# Minibinder mutants against a Comamonas DUF4224 domain

The target is a DUF4224 domain-containing protein from Comamonas, possibly just one domain of it; DUF marks a domain of unknown function. The binder is an 80-residue minibinder, numbered separately from the target. Every structure and every binding effect on this page is computed; nothing here has been measured.

Target sequence: MSTFLTPDEIKELTGIARGKAGKTREMLQAATLRTMKIPFFLNAVGRPIVTRHSIEGQAIQEDSTETWEPAFSHG

Starting binder sequence: SEEIIREMRSLVEELKEVAKLAKDPEAAEYRRQAFREFANYIISSFRKGKISLFELREIRNKMKIIVEENKAMVERELNQ

The predicted pose of the binder on its target:
């Protein structure tokens, strides 16, 4: 059990095993994760990285920009 | 713990500079934005007590490895 999902687990999670229509597998997987609202990031070759925390339950956090410091625009 | 958060934000900024040198800078910027969004999510989760300090360190370590991989990729592109 690791902090991050394996490539096979991401394939099962997204249902995307291959690229098509001029899009890579990684591009399709990332788009699917975004649609599913699962937090992720990408490694240097564009492969999605997802934590188990993100999928063990709904990741509930405030969507408000106030979670961000309001002074961000000052800087 | 604030040091780890500061380092995670620094890694996001470091990736921004590396992305500018990439062969495909728009694709690299897309990857950087995902990196930033994920970091913000993790930081928020940690401050709410939803992830442990150990998990925060593991994620920071993964982010650091990925930044190093991006730097190596760009260096290969520039040297070839």
């Amino acid at each position: 059990m690791s902090t991050f999902l394996t490539p096979d687990e991401i394939k099962e999670l997204t249902g995307i095993a291959r690229g098509k229509a001029g899009k890579t597998r990684e591009m399709l997987q990332a788009a699917t994760l975004r649609t599913m609202k699962i937090p992720f990031f990408l490694n240097a070759v564009g492969r999605p990285i997802v934590t188990r925390h993100s999928i063990e339950g709904q990741a509930i956090q405030e969507d408000s920009t106030e979670t961000w410091e309001p002074a961000f625009s000052h800087g | 713990s604030e040091e780890i958060i500061r380092e995670m934000r620094s890694l996001v900024e470091e990736l921004k500079e590396v992305a500018k040198l990439a062969k495909d800078p728009e694709a690299a910027e897309y990857r950087r934005q995902a990196f930033r969004e994920f970091a913000n999510y993790i930081i928020s989760s940690f401050r709410k007590g939803k992830i442990s300090l150990f998990e925060l360190r593991e994620i920071r370590n993964k982010m650091k490895i990925i930044v190093e991989e991006n730097k190596a990729m760009v260096e290969r592109e520039l040297n070839q």

## The site

The target surface is mostly greasy. Its core is a strand segment with F41, L42, N43, G46 and I49, flanked by loop residues F4, P39, F40, A44 and T51. Polar and charged groups sit around this patch: T3, R34, H53, S54 and E62. The binder faces it with helix 2, helix 3 and the loop between them. In the starting model, helix 2 covers P39 to L42 and reaches H53, while I59, K62, M63 and I66 on helix 3 cover F4, F41, N43, I49 and T51.

Each mutant below is compared with the reference, meaning the best design at that point.

## Y41W/I51L

Y41 is on helix 2, where it packs against the target's P39 and H53 and hydrogen-bonds to H53. I51, in the loop after helix 2, also rests on H53. This mutant swaps both, one aromatic for a larger one and one aliphatic for its isomer.

Introducing Y41W/I51L into the binder increases its predicted affinity for the target, and the mutant becomes the reference. W41 keeps P39 and H53 and adds S54, but loses the hydrogen bond. L51 stays on H53. The wider ring may make up for the lost bond, but the two swaps come together and neither can be credited alone.

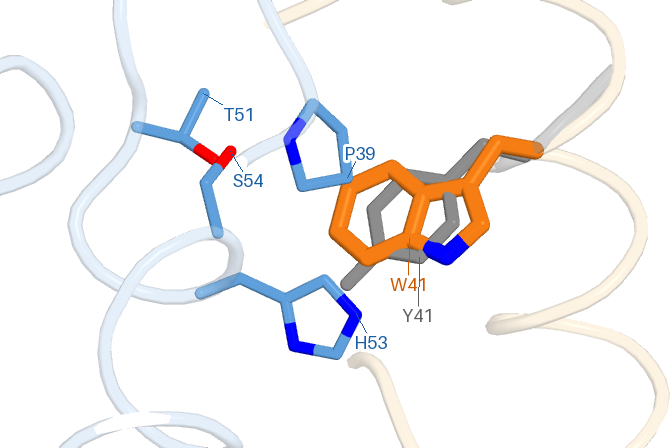
Y41W beside P39, T51, H53 and S54 of the target, with the old side chain in gray, the new one in orange and the target's residues in blue. Dashes in these pictures mark polar contacts in a single prediction; the text counts only contacts that most of the models share.

## F35M/W41Y

F35, on helix 2, packs on the target's F41. W41 touches P39, H53 and S54. Here F35 becomes methionine, and position 41 goes back to its original tyrosine.

It is binding to the target that is assessed for the F35M/W41Y mutant, and it is predicted to bind more strongly than the reference. Both swaps are carried forward, along with L51. M35 still covers F41, and Y41 keeps all three of tryptophan's contacts while regaining the hydrogen bond to H53. Tyrosine's hydroxyl makes that bond possible, which may help, though the flexible M35 could matter as much.

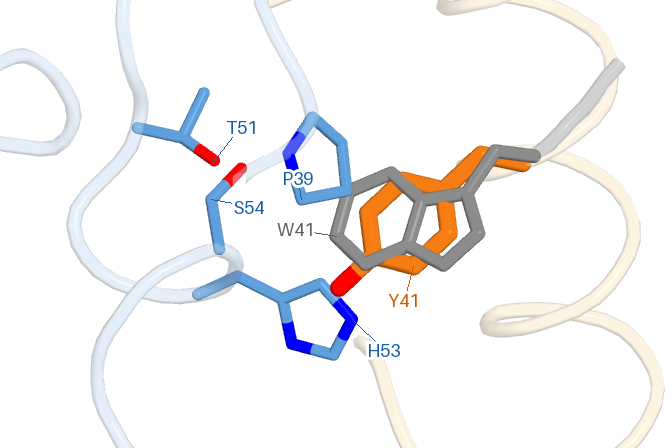
W41Y beside P39, T51, H53 and S54 of the target.

## M35F/K50E

M35 packs on the target's F41. K50 sits in the loop and hydrogen-bonds to H53 through its backbone. This mutant returns position 35 to phenylalanine and turns the lysine into a glutamate, reversing its charge.

So, M35F/K50E versus the reference: the mutant is predicted to bind far more weakly, and the reference stays. Yet F35 still packs on F41, and E50 keeps the backbone hydrogen bond. K62 and I66 even gain contact with I49, while A34 loses F41. The contacts do not explain so large a drop, nor do they say which swap is responsible.

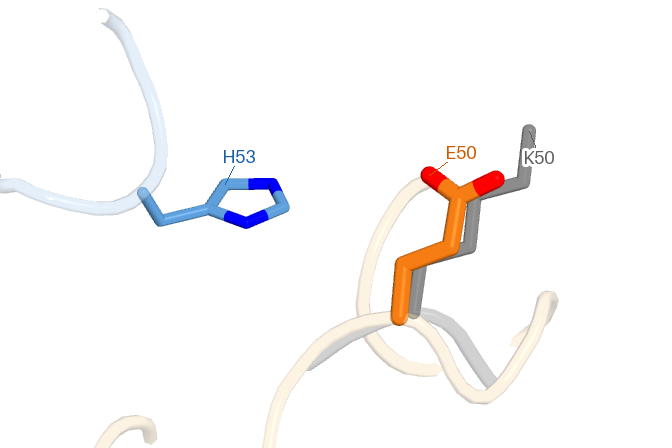
K50E beside H53 of the target.

## A34M/I66R

A34 is a small helix 2 residue against the target's F41 and L42. I66, on helix 3, packs on F41 and N43. The swaps put a longer side chain at 34 and a long, charged one at 66.

As for A34M/I66R, the binder ends up with much worse predicted binding, so neither swap is kept. M34 now touches F40 and L42. R66 lies along F41, N43 and A44, and its side chain hydrogen-bonds to the backbone of L42 and N43. Meanwhile Y30 loses L42, and R31 loses A44 altogether. A likely cost is arginine's charge against a mostly greasy patch, though the bulkier M34 may share the blame.

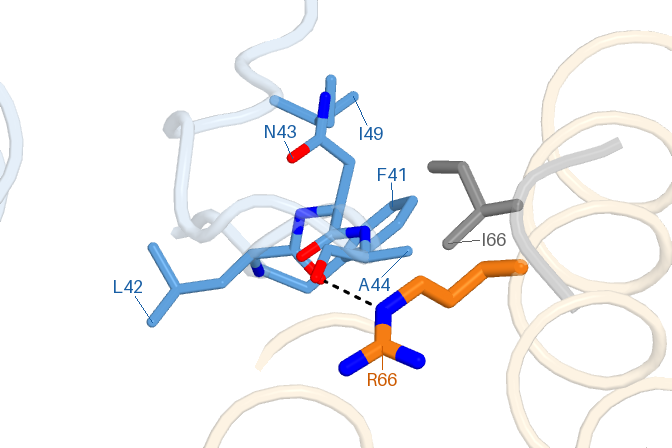
I66R beside F41, L42, N43, A44 and I49 of the target.

## F38T

F38 sits mid-helix 2 and packs on the target's P39, F40, F41 and T51. The single swap here replaces that large ring with a small, polar threonine.

What F38T does, basically, is boost predicted binding, and it joins the reference. T38 gives up T51 but still packs on P39, F40 and F41, and its side chain hydrogen-bonds to the backbone of F40. On helix 3, I59 picks up F41, while K62 and I66 pick up I49. There are losses too: R31's hydrogen bond to the backbone of A44, A34's contact with F41 and Y41's hydrogen bond to H53. The likely gain is that threonine is small and can pair with a polar backbone group while still offering a methyl to the greasy surface.

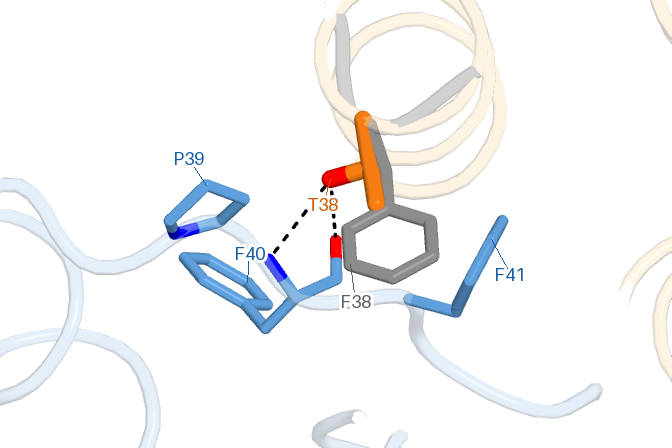
F38T beside P39, F40 and F41 of the target, with the old binder laid onto the new pose.

## Y30Q/S45R

Y30, near the start of helix 2, packs on the target's L42. S45, further along the same helix, packs on H53 and hydrogen-bonds to it. The mutant has a polar glutamine at 30 and a long, positive arginine at 45.

Introducing Y30Q/S45R into the binder leaves its predicted affinity for the target about unchanged, and the reference stays. Q30 makes only marginal contact with R34 and L42. R45 keeps both the packing and the hydrogen bond to H53. Elsewhere, E37 loses its salt bridge with R34, and Y41 no longer packs on H53. Arginine can hydrogen-bond as serine does, which may be why position 45 accepts it.

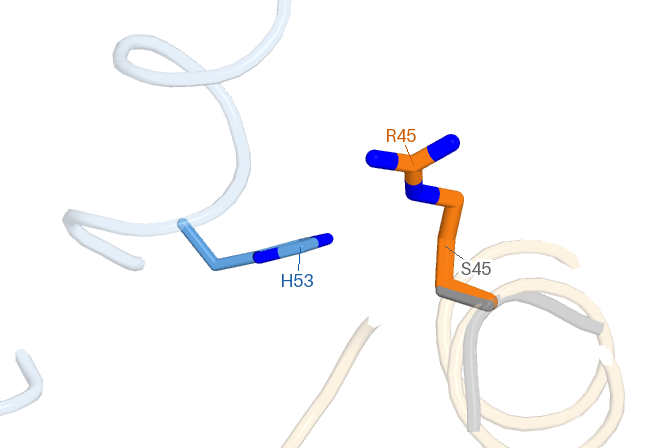
S45R beside H53 of the target, with the old binder laid onto the new pose.

## E37I

E37, on helix 2, forms a salt bridge with the target's R34. Isoleucine removes the charge and puts a greasy side chain in its place.

It is binding to the target that is assessed for the E37I mutant, and it is predicted to bind about as strongly as the reference, which is kept. The salt bridge is gone, and I37 packs on W68 instead. Y30 also reaches W68, E26 reaches F72, and E29 comes close to E69, a pair of like charges. The new greasy contact may roughly offset the lost charge pair.

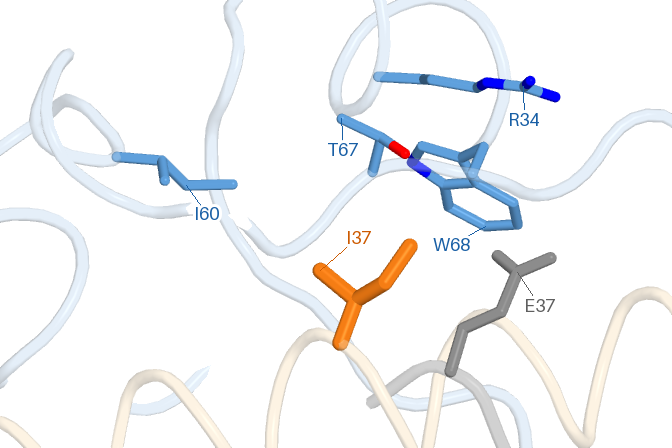
E37I beside R34, I60, T67 and W68 of the target.

## M35F/T38V

M35 packs on the target's F41. T38 packs on P39, F40 and F41, and its side chain hydrogen-bonds to the backbone of F40. The swaps bring phenylalanine back at 35 and put valine at 38, close to threonine in shape but without the hydroxyl.

So, M35F/T38V versus the reference: the mutant is predicted to bind far more weakly, and it is dropped. F35 still packs on F41, and V38 still touches the same three residues. What disappears is the hydrogen bond to F40, because valine has no polar group to make it. That probably contributes, but M35F comes along with it and could account for part of the drop.

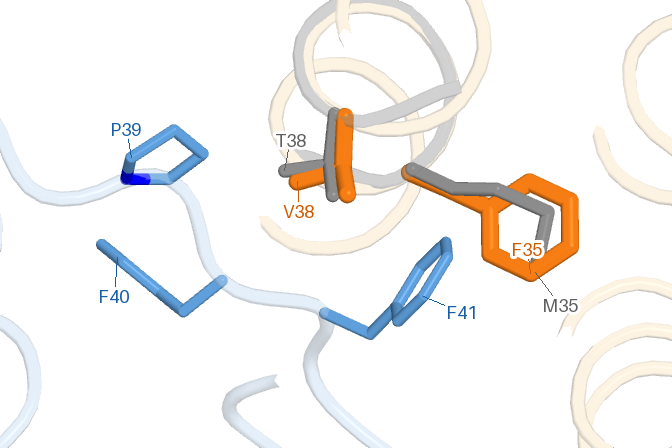
M35F and T38V beside P39, F40 and F41 of the target.

## M35E/K50E

M35 packs on the target's F41, and K50 hydrogen-bonds to H53 through its backbone. Both positions become glutamate, so the binder gains two negative charges and loses a positive one.

As for M35E/K50E, the binder ends up with worse predicted binding, and the reference stands. E35 remains against F41, while E50 has only a slight contact with H53 and no longer makes the backbone hydrogen bond. A charged carboxylate is a poor partner for a phenylalanine ring, which probably counts against E35, though the share due to K50E is not isolated.

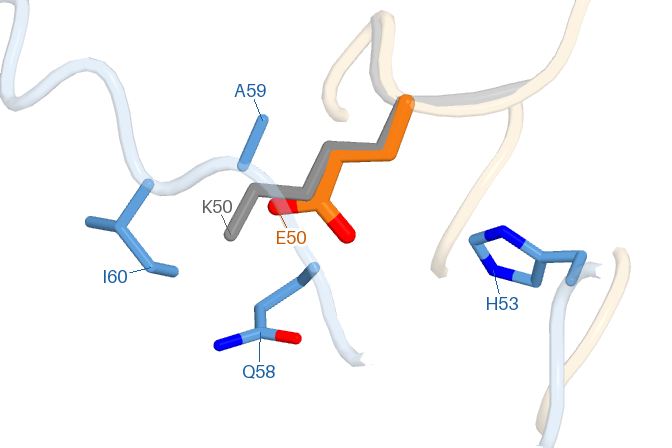
K50E beside H53, Q58, A59 and I60 of the target, with the old binder laid onto the new pose.

## Y41L

In the reference, Y41 packs on the target's P39, H53 and S54, without a hydrogen bond. Leucine keeps the position greasy but removes the ring and its hydroxyl.

What Y41L does, basically, is leave predicted binding about as it was; the reference keeps its tyrosine. L41 touches only P39, so the contacts with H53 and S54 are lost at little apparent cost. An aromatic ring does not seem essential here.

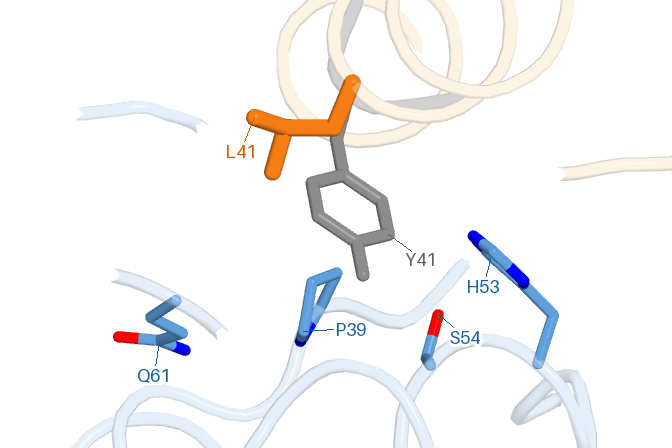
Y41L beside P39, H53, S54 and Q61 of the target.

## Y41E/K48L

Y41 makes the same three contacts as above. K48, near the end of helix 2, forms a salt bridge with the target's E62. The mutant has a negative charge at 41 and a neutral, greasy leucine at 48.

Introducing Y41E/K48L into the binder leaves its predicted affinity for the target about unchanged, and neither swap is adopted. E41 keeps only P39, and L48 finds no lasting partner on the target. The salt bridge with E62 may add little, although opposing effects from the two swaps could also cancel.

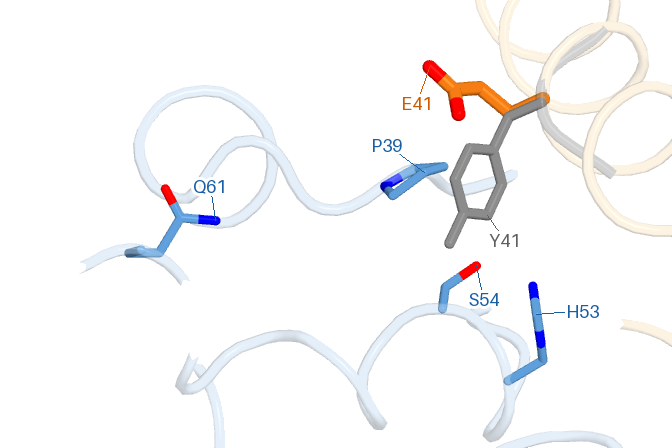
Y41E beside P39, H53, S54 and Q61 of the target.

## I66W

I66 packs on the target's F41, N43 and I49 from helix 3. The swap is a single one, to tryptophan, the bulkiest side chain.

It is binding to the target that is assessed for the I66W mutant, and it is predicted to bind far less strongly than the reference, which stays. On paper W66 gains: it keeps all three contacts and adds F4, and E58 forms a hydrogen bond with T3. K62, however, loses I49. The probable problem is size, with the large ring fitting poorly where isoleucine sat well.

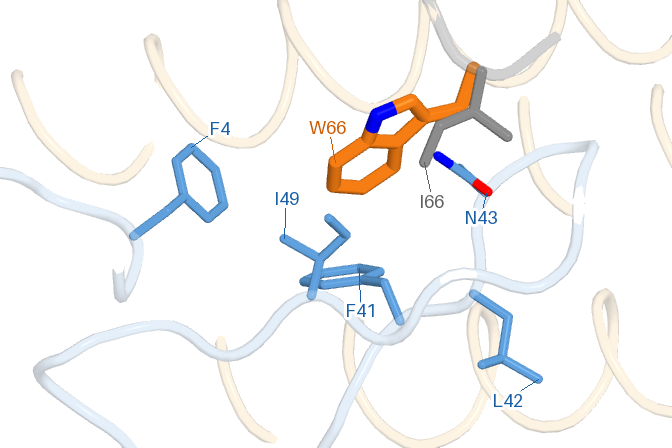
I66W beside F4, F41, L42, N43 and I49 of the target.

## Y30L/R31K

Y30 packs on the target's L42, and its neighbour R31 packs on L42 and A44. Leucine removes the ring at 30, while lysine at 31 keeps the positive charge on a similarly long chain.

So, Y30L/R31K versus the reference: they are predicted to bind about the same, and the reference is unchanged. L30 has only faint contact with R34 and L42. K31 holds on to L42 and A44, and its side chain hydrogen-bonds to the backbone of A44. Lysine resembles arginine in length and charge, which probably makes it an easy substitute.

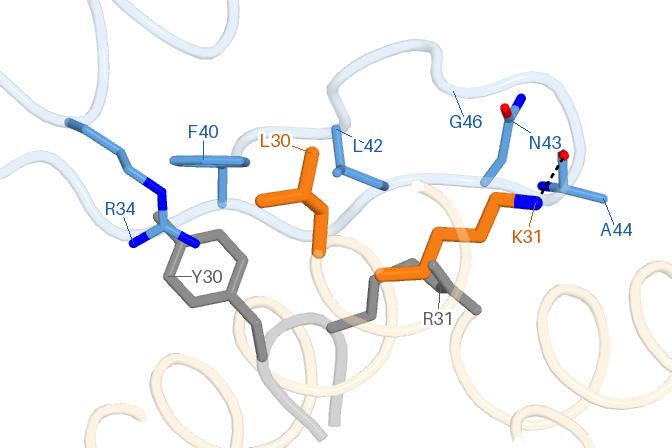
Y30L and R31K beside R34, F40, L42, N43, A44 and G46 of the target.

## K50N

K50 hydrogen-bonds to the target's H53 through its backbone. Asparagine is shorter and carries no charge.

As for K50N, the binder ends up with predicted binding about as good as before, and lysine stays in the reference. N50 makes the same backbone hydrogen bond to H53. Since the bond does not come from the side chain, a change of side chain need not disturb it.

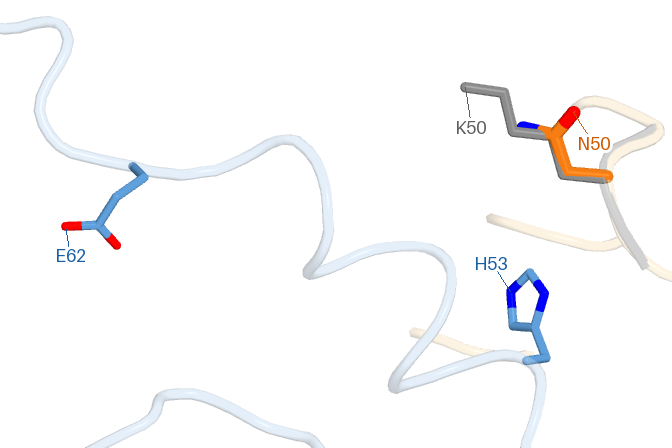
K50N beside H53 and E62 of the target.

## K50E/E58L

K50 has its backbone hydrogen bond to the target's H53. E58, on helix 3, packs on T3. One swap reverses a charge and the other replaces a charge with a greasy side chain.

What K50E/E58L does, basically, is leave predicted binding about as it was, and the reference stays. E50 loses the hydrogen bond and only grazes H53, and L58 has weak contact with T3 and F4. These contacts may contribute little, unless one swap is making up for the other.

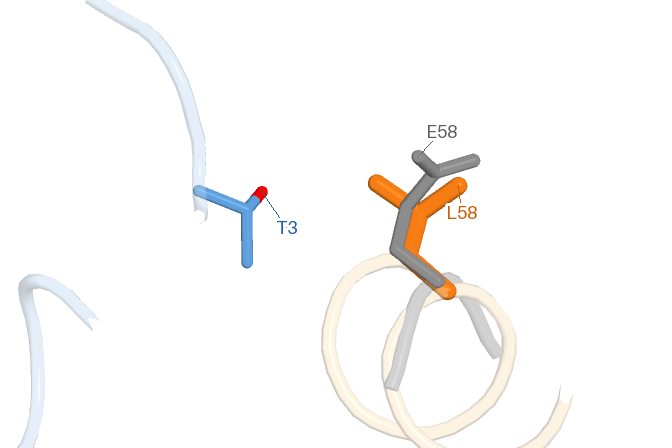
E58L beside T3 of the target.

## R31Y/E58R

R31 packs on the target's L42 and A44, and E58 packs on T3. Tyrosine at 31 trades a flexible positive chain for a ring, and arginine at 58 reverses the charge.

Introducing R31Y/E58R into the binder greatly decreases its predicted affinity for the target, so the reference holds. Neither new residue settles against the target, and the whole pose shifts. K50 loses its backbone hydrogen bond to H53, and I66 loses I49. Tyrosine lacks the positive charge that arginine and lysine share, which may matter at 31, but the effect of E58R cannot be separated out.

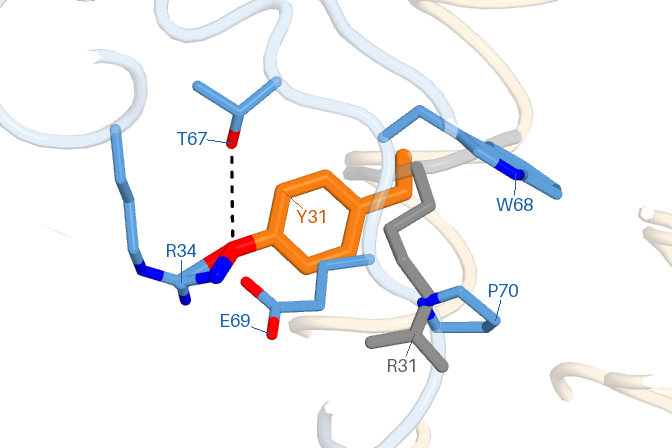
R31Y beside R34, T67, W68, E69 and P70 of the target, with the old binder laid onto the new pose.

## T38N/I59Y

T38 packs on the target's P39, F40 and F41 and hydrogen-bonds through its side chain to the backbone of F40. I59, on helix 3, packs on F4, F41 and T51. The swaps are to asparagine, which is polar and has no methyl, and to tyrosine, which is larger and carries a hydroxyl.

It is binding to the target that is assessed for the T38N/I59Y mutant, and it is predicted to bind far less strongly than the reference; neither swap is kept. N38 retains the hydrogen bond but packs only on F41, and Y59 loses F4. The pose shifts, costing A34 its contact with L42, E37 its salt bridge with R34 and I66 its contact with I49. The bulk of Y59 may be what disrupts the greasy patch, though N38 also covers less of it.

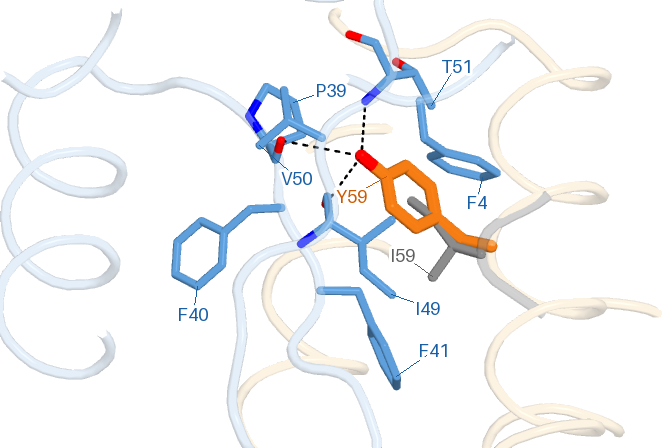
I59Y beside F4, P39, F40, F41, I49, V50 and T51 of the target, with the old binder laid onto the new pose.

## The best design

The best design is the reference set by F38T. It differs from the starting binder by F35M, F38T and I51L, with tyrosine at 41 as at the start. Its predicted binding is far stronger than the starting design's.

Final binder sequence: SEEIIREMRSLVEELKEVAKLAKDPEAAEYRRQAMRETANYIISSFRKGKLSLFELREIRNKMKIIVEENKAMVERELNQ

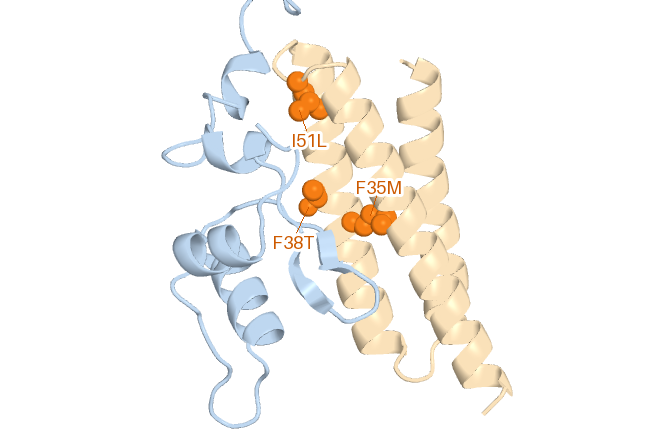
The whole final complex, target in pale blue and binder in pale orange, with the side chains that differ from the start as orange spheres.

## What this target wants from a binder

The predictions favor a compact, greasy contact centred on the target's F41, with a few well-placed polar groups. Position 38 gives the clearest lesson: a small side chain that both packs on P39, F40 and F41 and hydrogen-bonds to the backbone of F40. Threonine does both and beats phenylalanine on its own. Valine, which lacks the bond, and asparagine, which packs less, both appear in much weaker mutants, but each has a partner swap.

Position 66 wants a medium-sized aliphatic side chain against F41, N43 and I49. Tryptophan alone costs a lot, and arginine does badly alongside A34M. Isoleucine at 59 and alanine at 34 are best kept, though the larger residues there were only modelled in combination. At 35, methionine is the safest choice over F41. Phenylalanine and glutamate both turn up in weaker mutants, never alone.

The surroundings are more forgiving. Position 41 accepts tyrosine or leucine at similar predicted strength, and glutamate also passes when paired with K48L. Position 50 tolerates asparagine, while glutamate there gives mixed results that depend on its company. Position 37 can exchange its salt bridge with R34 for a greasy contact with W68. Position 30 seems undemanding, and 31 is best left long and positive, as arginine or lysine.

What to avoid, then, is bulk or charge pushed into the patch around F41. A longer contact list is no guarantee either: I66W touches more of the target and is still predicted to bind far more weakly.